# Changing a nanobody against Kelch domain containing 9

Target, Kelch domain containing 9 from Amniota (possibly a single domain): MTQLSRLVGTEKGSQQGPKGLRHHSCTVVAPFAVIFGGETLARGRDAICNDLYIYDARASPASWFRFPSSSHAQKRCGHRTCLWNDKLYLVGGFGADGKTPCPEICSLRILP

Starting nanobody: EVQLVESGGGLVQAGGSLRLSCVASGITGSYFMQAWYRQPPGNERDWVATILGDLPYYADSVKGRFTVSRDNAKNTLYLQMNSLEPEDTATYYCWDFMYNIWGQGTLVTVSS

Predicted complex (target, then binder):
Amino acid sequence: MTQLSRLVGTEKGSQQGPKGLRHHSCTVVAPFAVIFGGETLARGRDAICNDLYIYDARASPASWFRFPSSSHAQKRCGHRTCLWNDKLYLVGGFGADGKTPCPEICSLRILP
Amino acid sequence: EVQLVESGGGLVQAGGSLRLSCVASGITGSYFMQAWYRQPPGNERDWVATILGDLPYYADSVKGRFTVSRDNAKNTLYLQMNSLEPEDTATYYCWDFMYNIWGQGTLVTVSS
């Protein structure tokens, strides 16, 4: 089980989650948590991102999967997310500059 | 029992194309996330591509050349590999996130 989380490159299926993240959203899709966006502090400078993380608490140790999603939804922080049917809806927040609101509700189909 | 079976590997010349298939049996309902990994000879298994719902993600080394897709009616995950290079030589494995299972792999050899 733990060896599977090591087979993903730098950030897919690893034991390491986001190293410093704030103003991200977290929505439970049991038994997983889906984390989107926010502001990362881990790389020595603040950056608002559009990364998607999945936390899999079933694994022992628990594992993380990271998905850069620049083509699927814009960068944002301070937003909320919720799961409705097969989509993760993204509501509110501010874009990459940390100042311009994200005015539209958008969605990502994360379930088939 | 849930099983994954890869097929479609073989010997191909550089610049060629192959389509890999991964047929899942025993899966009921939604799959959520499935992926392709590869293990080059004498190396660790590397992430290639993931499909999360209908959102595709790719490793930088294959972006633009490989396409991951899924046919839900056939319960089959595909990897279309174009513009193949000798560095793509590896055993390719499919992985299902929900059941945390791997297939047995299919060998792809790319000759110059």

The site centres on hydrophobic strand residues of the target, including F32, I54, F65 and F67. The nanobody covers them with its CDR loops, while CDR2 also reaches target H72 and the L108–P112 tail, and the framework meets target L7 and V8 in a helix. Numbering is sequential along each chain, not by an antibody scheme.

All structures and binding changes here come from computation on predicted interfaces, not from measurement. Each mutant is made from, and compared with, the template: the best design so far.

## G53E

Q: Is G53E, in CDR2, likely to strengthen binding?

A: No, it probably weakens it greatly. Binder G53 lightly brushes target R109–P112, and the mutant cannot be placed reliably. There may be no room for glutamate here.

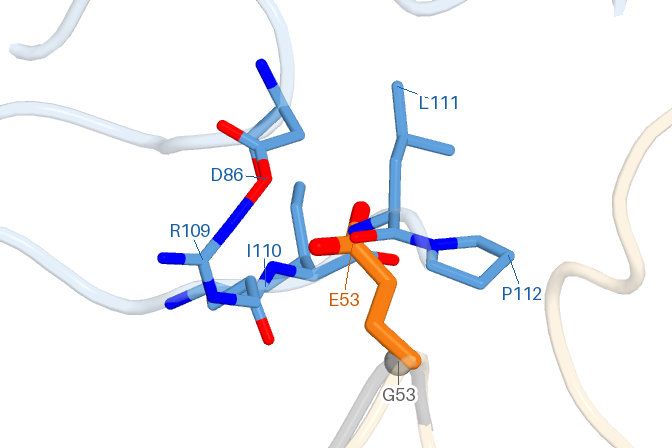
G53E laid onto the template's pose, with old in gray, new in orange and target D86 and R109–P112 in blue. Only one of the repeated predictions is pictured each time, with dashes for its possible hydrogen bonds; the text goes by what most predictions agree on, which may be fewer bonds.

## Y57F

Q: Does Y57F, in CDR2, give stronger binding than the template?

A: No, predicted binding weakens sharply. Binder Y57 rests against target F67 and H72. Removing its hydroxyl leaves no dependable pose, which those contacts do not explain.

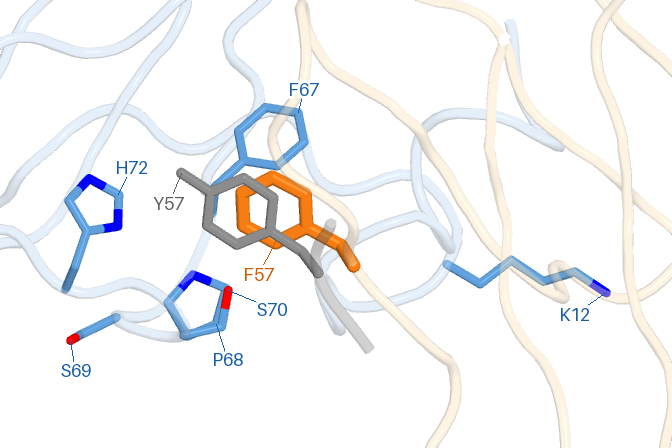
Y57F beside target F67, S70 and H72.

## S30W

Q: Would swapping the template for the CDR1 mutant S30W improve our binder?

A: No, a setback is predicted. Binder S30 lies against target P112, whereas the mutant's placement is uncertain. Tryptophan may be too bulky for this spot.

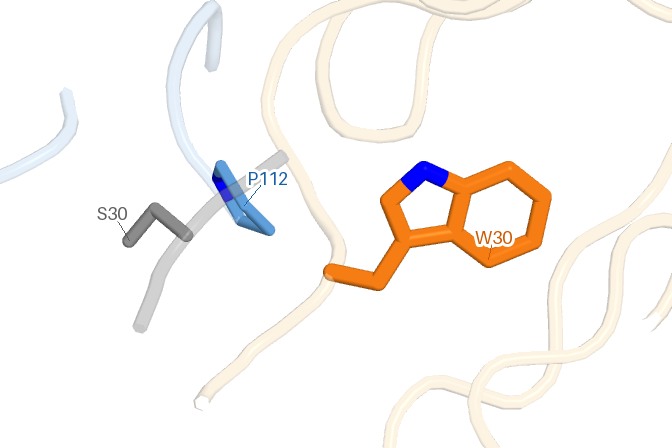
S30W laid onto the template's pose, near target P112.

## Y57L

Q: Is Y57L likely to tighten binding?

A: No, it probably loosens it considerably. The binder gives up the ring that meets target F67 and H72, and no convincing pose emerges. Leucine may be a poor partner for these aromatic neighbours.

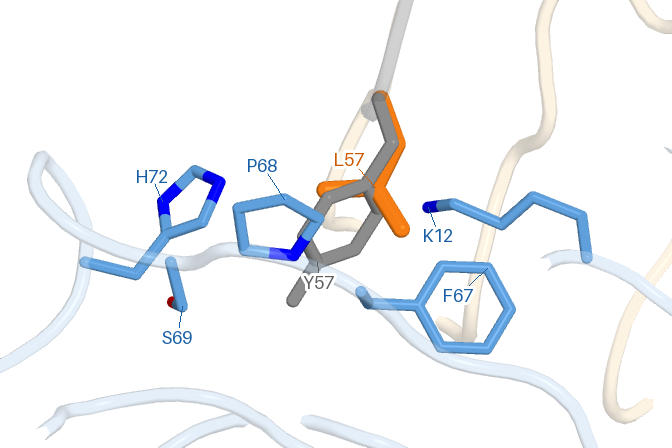
Y57L laid onto the template's pose, near target F67 and H72.

## L55I

Q: Does L55I, in CDR2, bring about stronger binding?

A: No, computed binding falls steeply. Binder L55 touches target H72 and L108, but the isoleucine mutant finds no clear position. The side chains are equal in size, so their branching may matter.

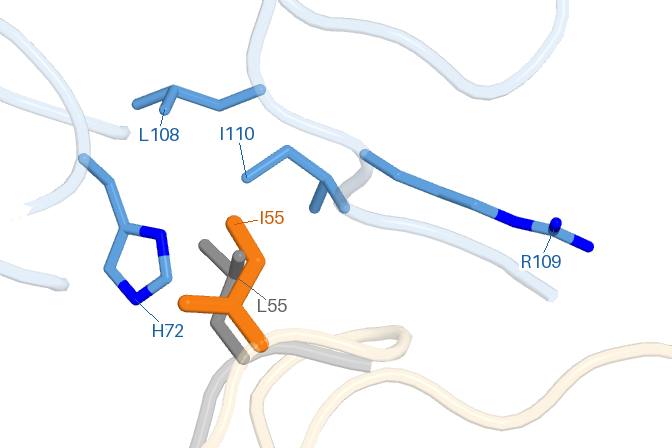
L55I with target H72 and L108–I110.

## D54S

Q: Would the CDR2 mutant D54S improve on the template?

A: No, it is a predicted step back. Serine cannot keep the salt bridge between binder D54 and target R109, and the pose becomes uncertain. It is perhaps too small to offer anything in exchange.

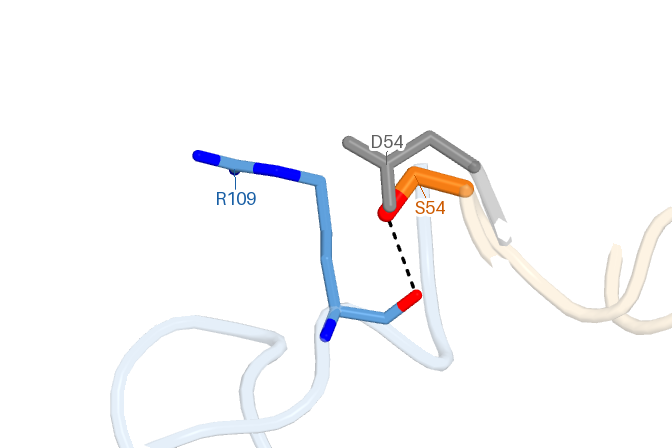
D54S next to target R109.

## D54Y

Q: Is D54Y likely to strengthen binding?

A: Yes, likely. The salt bridge goes, but binder Y54 forms a backbone-to-backbone hydrogen bond with target R109 and lies against R109, L111 and P112. Binder L55 also gains target I110. Broader coverage of the tail seems to outweigh the lost charge. This mutant becomes the template.

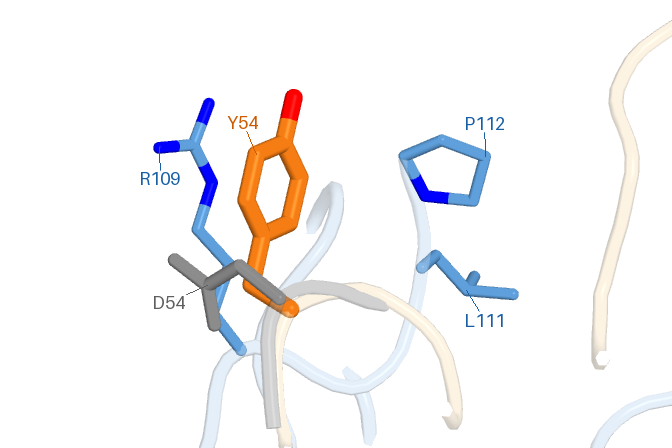
D54Y with target R109, L111 and P112.

## F97V

Q: Does F97V, in CDR3, give stronger binding than the new template?

A: Yes, stronger binding is predicted. Valine drops the contact with target D56 but keeps target F32, F65 and the backbone hydrogen bond to R58. Binder F32 also picks up target V29. A smaller hydrophobic side chain may let the surfaces settle together. F97V is carried forward.

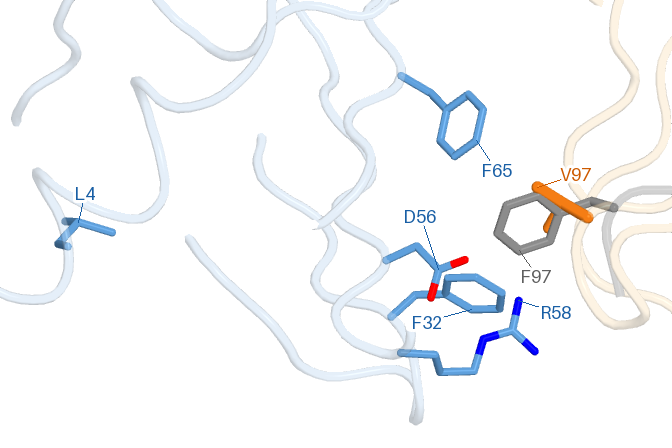
F97V among target F32, D56, R58 and F65.

## L55F

Q: Would adopting L55F improve our binder?

A: No, a large setback is expected. Binder L55 fits against target H72 and L108, while phenylalanine yields no trustworthy pose. Together with L55I, this suggests that leucine's shape matters beyond its hydrophobicity.

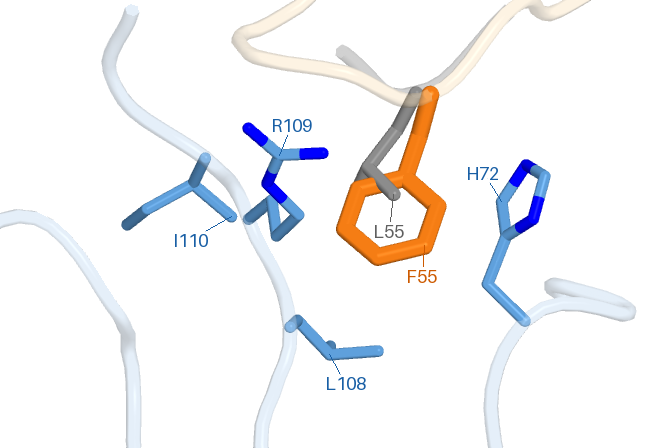
L55F laid onto the template's pose, near target H72 and L108–I110.

## Y31V

Q: Is Y31V, in CDR1, likely to strengthen binding?

A: No, it is probably neutral. Binder Y31 leans on target P112, which valine only grazes, so this packing appears to add little. The template keeps Y31.

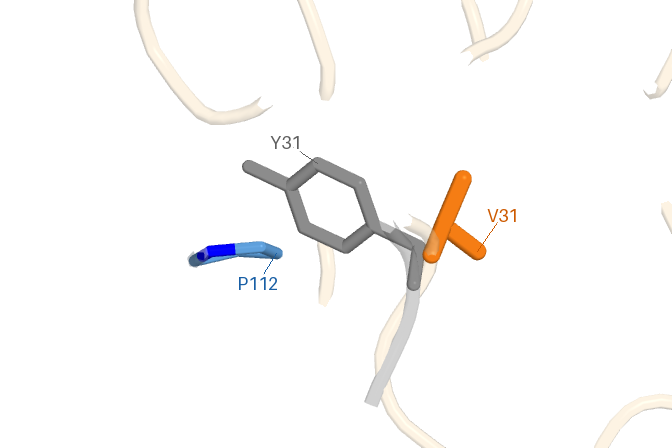
Y31V beside target P112.

## F32Y

Q: Does F32Y, in CDR1, bring about tighter binding?

A: No, modelled binding is far weaker. Binder F32 nestles among target V29, F32, I54 and L111, and the mutant has no reliable placement. A hydroxyl is probably costly to bury in such nonpolar surroundings.

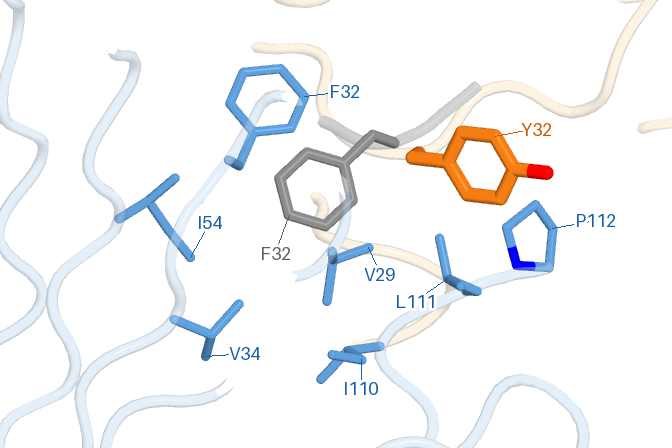
F32Y laid onto the template's pose, among target V29, F32, I54 and L111.

## Y57F on D54Y+F97V

Q: Would Y57F improve the template that now carries D54Y+F97V?

A: Yes, an improvement is predicted. Here binder Y57 touches target F67, S70 and H72 and hydrogen-bonds to S70. Phenylalanine keeps the packing without that bond, and binder L52 loses target I110, so the contacts do not explain the gain. The same change fares badly in the starting design, suggesting that its effect depends on the rest of the binder. Y57F joins the template.

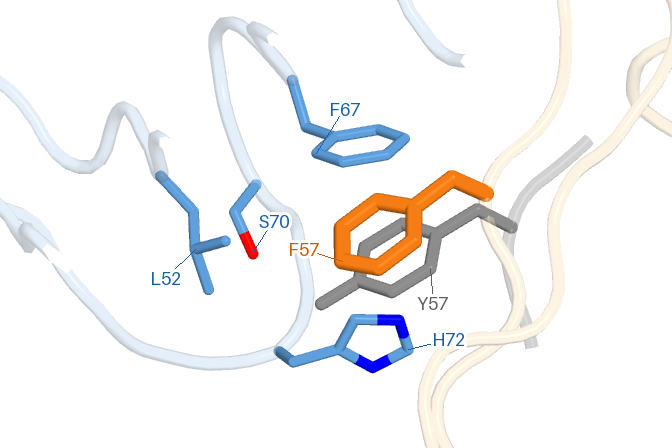
Y57F with target L52, F67, S70 and H72.

## Y54Q

Q: Is Y54Q likely to strengthen binding?

A: Yes, it probably does. Glutamine retains tyrosine's backbone bond to target R109 and its packing against R109 and P112. It trades packing on target L111 for a hydrogen bond to that residue's backbone, and also bonds to target D86. Binder L55 loses target I110. The amide, both donor and acceptor, appears well matched to these polar groups. The template takes Q54.

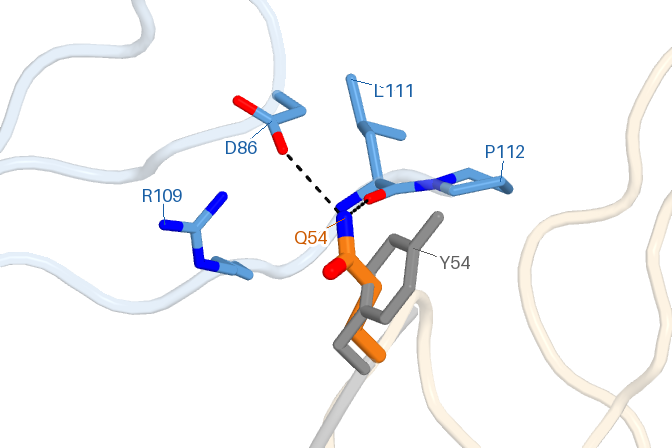
Y54Q with target D86, R109, L111 and P112.

## F57N

Q: Does F57N give stronger binding than the template?

A: No, predicted binding drops greatly. Binder F57 meets target F67 and H72, whereas asparagine meets F67 and P68 and hydrogen-bonds to the R66 backbone. The pose shifts: binder W47 leaves target F67, and binder Q54 loses its bonds to target D86 and R109. The ring may help hold CDR2 in place.

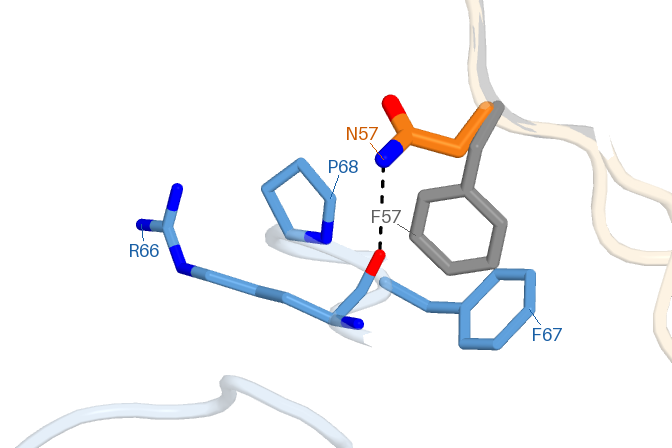
F57N with the old binder laid onto the new pose, near target R66, F67 and P68.

## F32V

Q: Would swapping the template for the F32V mutant improve our binder?

A: No, a major setback is predicted. Valine still touches target F32 and L111 but no longer reaches V29 or I54. Binder Q54 also loses its bonds to target D86 and L111 and its contact with P112. Valine probably underfills the hydrophobic patch.

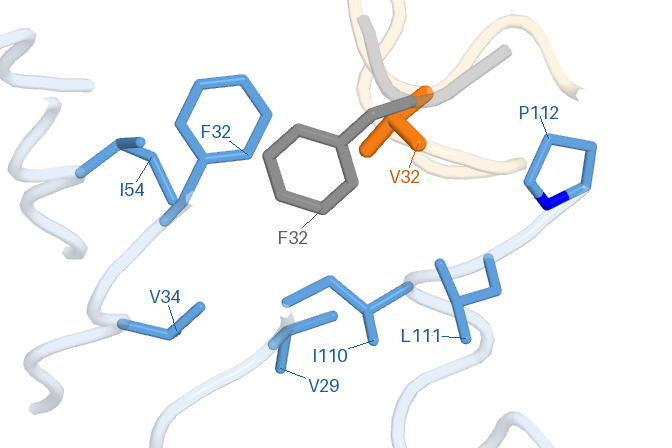
F32V among target V29, F32, I54 and L111.

## L52F

Q: Is L52F, in CDR2, likely to tighten binding?

A: No, it probably weakens it severely. Binder L52 sits on target L52 and I54, while phenylalanine meets target F32, V34, I54 and I110. Binder F32 exchanges target I54 for P31, and binder M33 gains target I54. Binder Y31 loses target P112, and binder Q54 its bond to target D86. Despite the new contacts, the ring seems to crowd its neighbours.

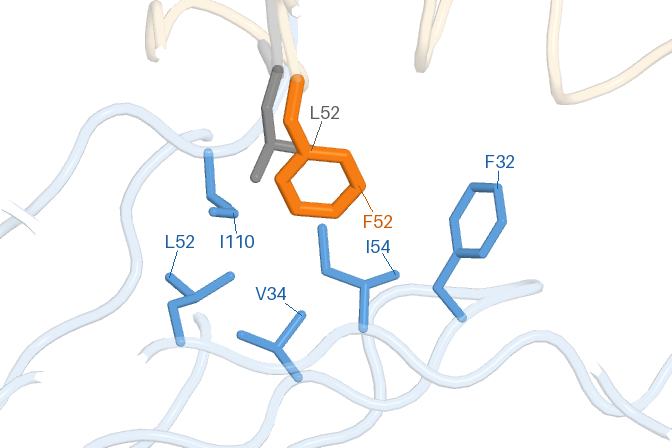
L52F with target F32, V34, L52, I54 and I110.

## L52D

Q: Does L52D bring about stronger binding?

A: No, computed binding is much weaker. Aspartate replaces the leucine facing target L52 and I54, and the pose is left unresolved. Burying a charge against these nonpolar side chains is probably unfavorable.

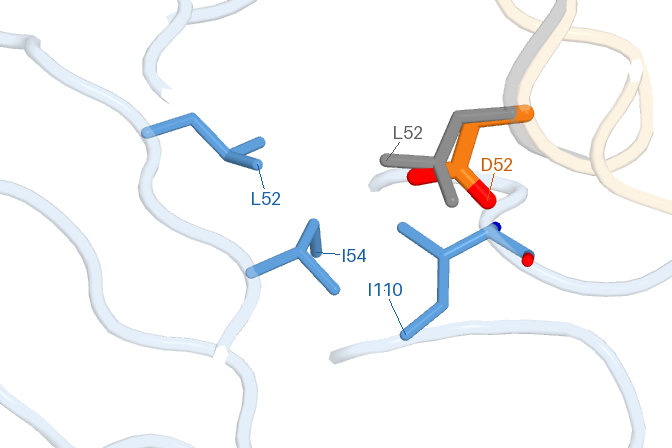
L52D laid onto the template's pose, near target L52, I54 and I110.

## Y31P

Q: Would the Y31P mutant improve on the template?

A: No, it is predicted to be worse. Proline only skims target P112, where tyrosine rests, although binder S30 gains that contact. Since valine loosens the same packing without harm, proline's backbone constraint is the likelier cause.

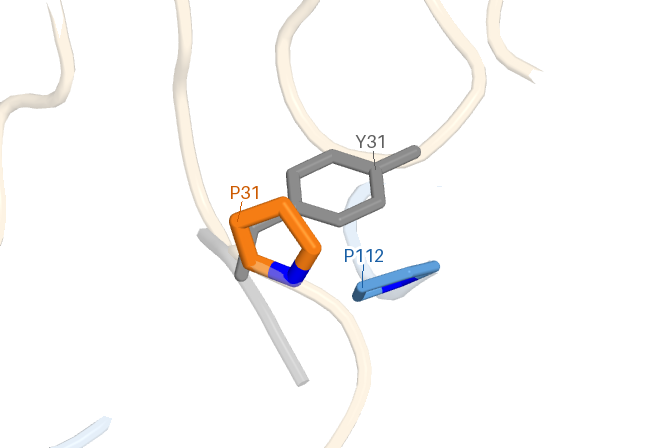
Y31P beside target P112.

## D54Q+Y57F+F97V

The best design overall carries D54Q+Y57F+F97V and is predicted to bind far better than the starting nanobody, with a confidently modelled interface.

Final sequence: EVQLVESGGGLVQAGGSLRLSCVASGITGSYFMQAWYRQPPGNERDWVATILGQLPFYADSVKGRFTVSRDNAKNTLYLQMNSLEPEDTATYYCWDVMYNIWGQGTLVTVSS

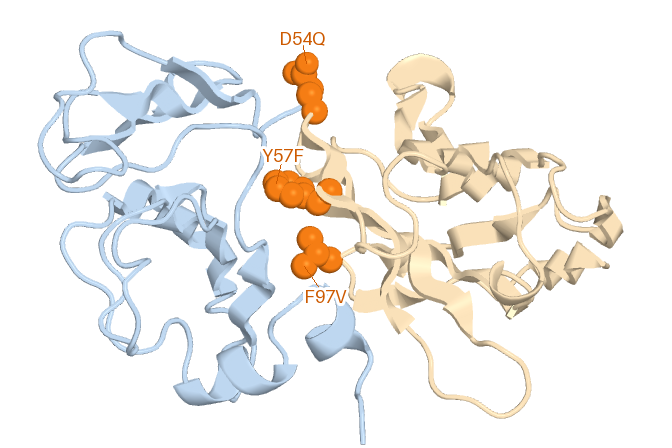
The whole final complex, with the target pale blue, the binder pale orange and the side chains of D54Q+Y57F+F97V as orange spheres.

## What this target wants

The predictions favor closely fitted hydrophobic side chains: binder F32 against target V29, F32, I54 and L111, binder L52 against target L52 and I54, and binder L55 against target H72 and L108. At binder position 97, compact valine is preferred to phenylalanine.

At binder position 54, they favor glutamine, which hydrogen-bonds to target D86 and the tail's backbone, over a salt bridge to target R109. Binder position 57 wants an aromatic ring against target F67 and H72, with phenylalanine helping only in the template that carries D54Y+F97V. Binder position 31 accepts tyrosine or valine.

In the binder, the predictions argue against shrinking F32 or adding a hydroxyl to it, enlarging or charging L52, reshaping L55 and removing the ring at 57. They also disfavor tryptophan at 30, proline at 31, glutamate at 53 and serine at 54.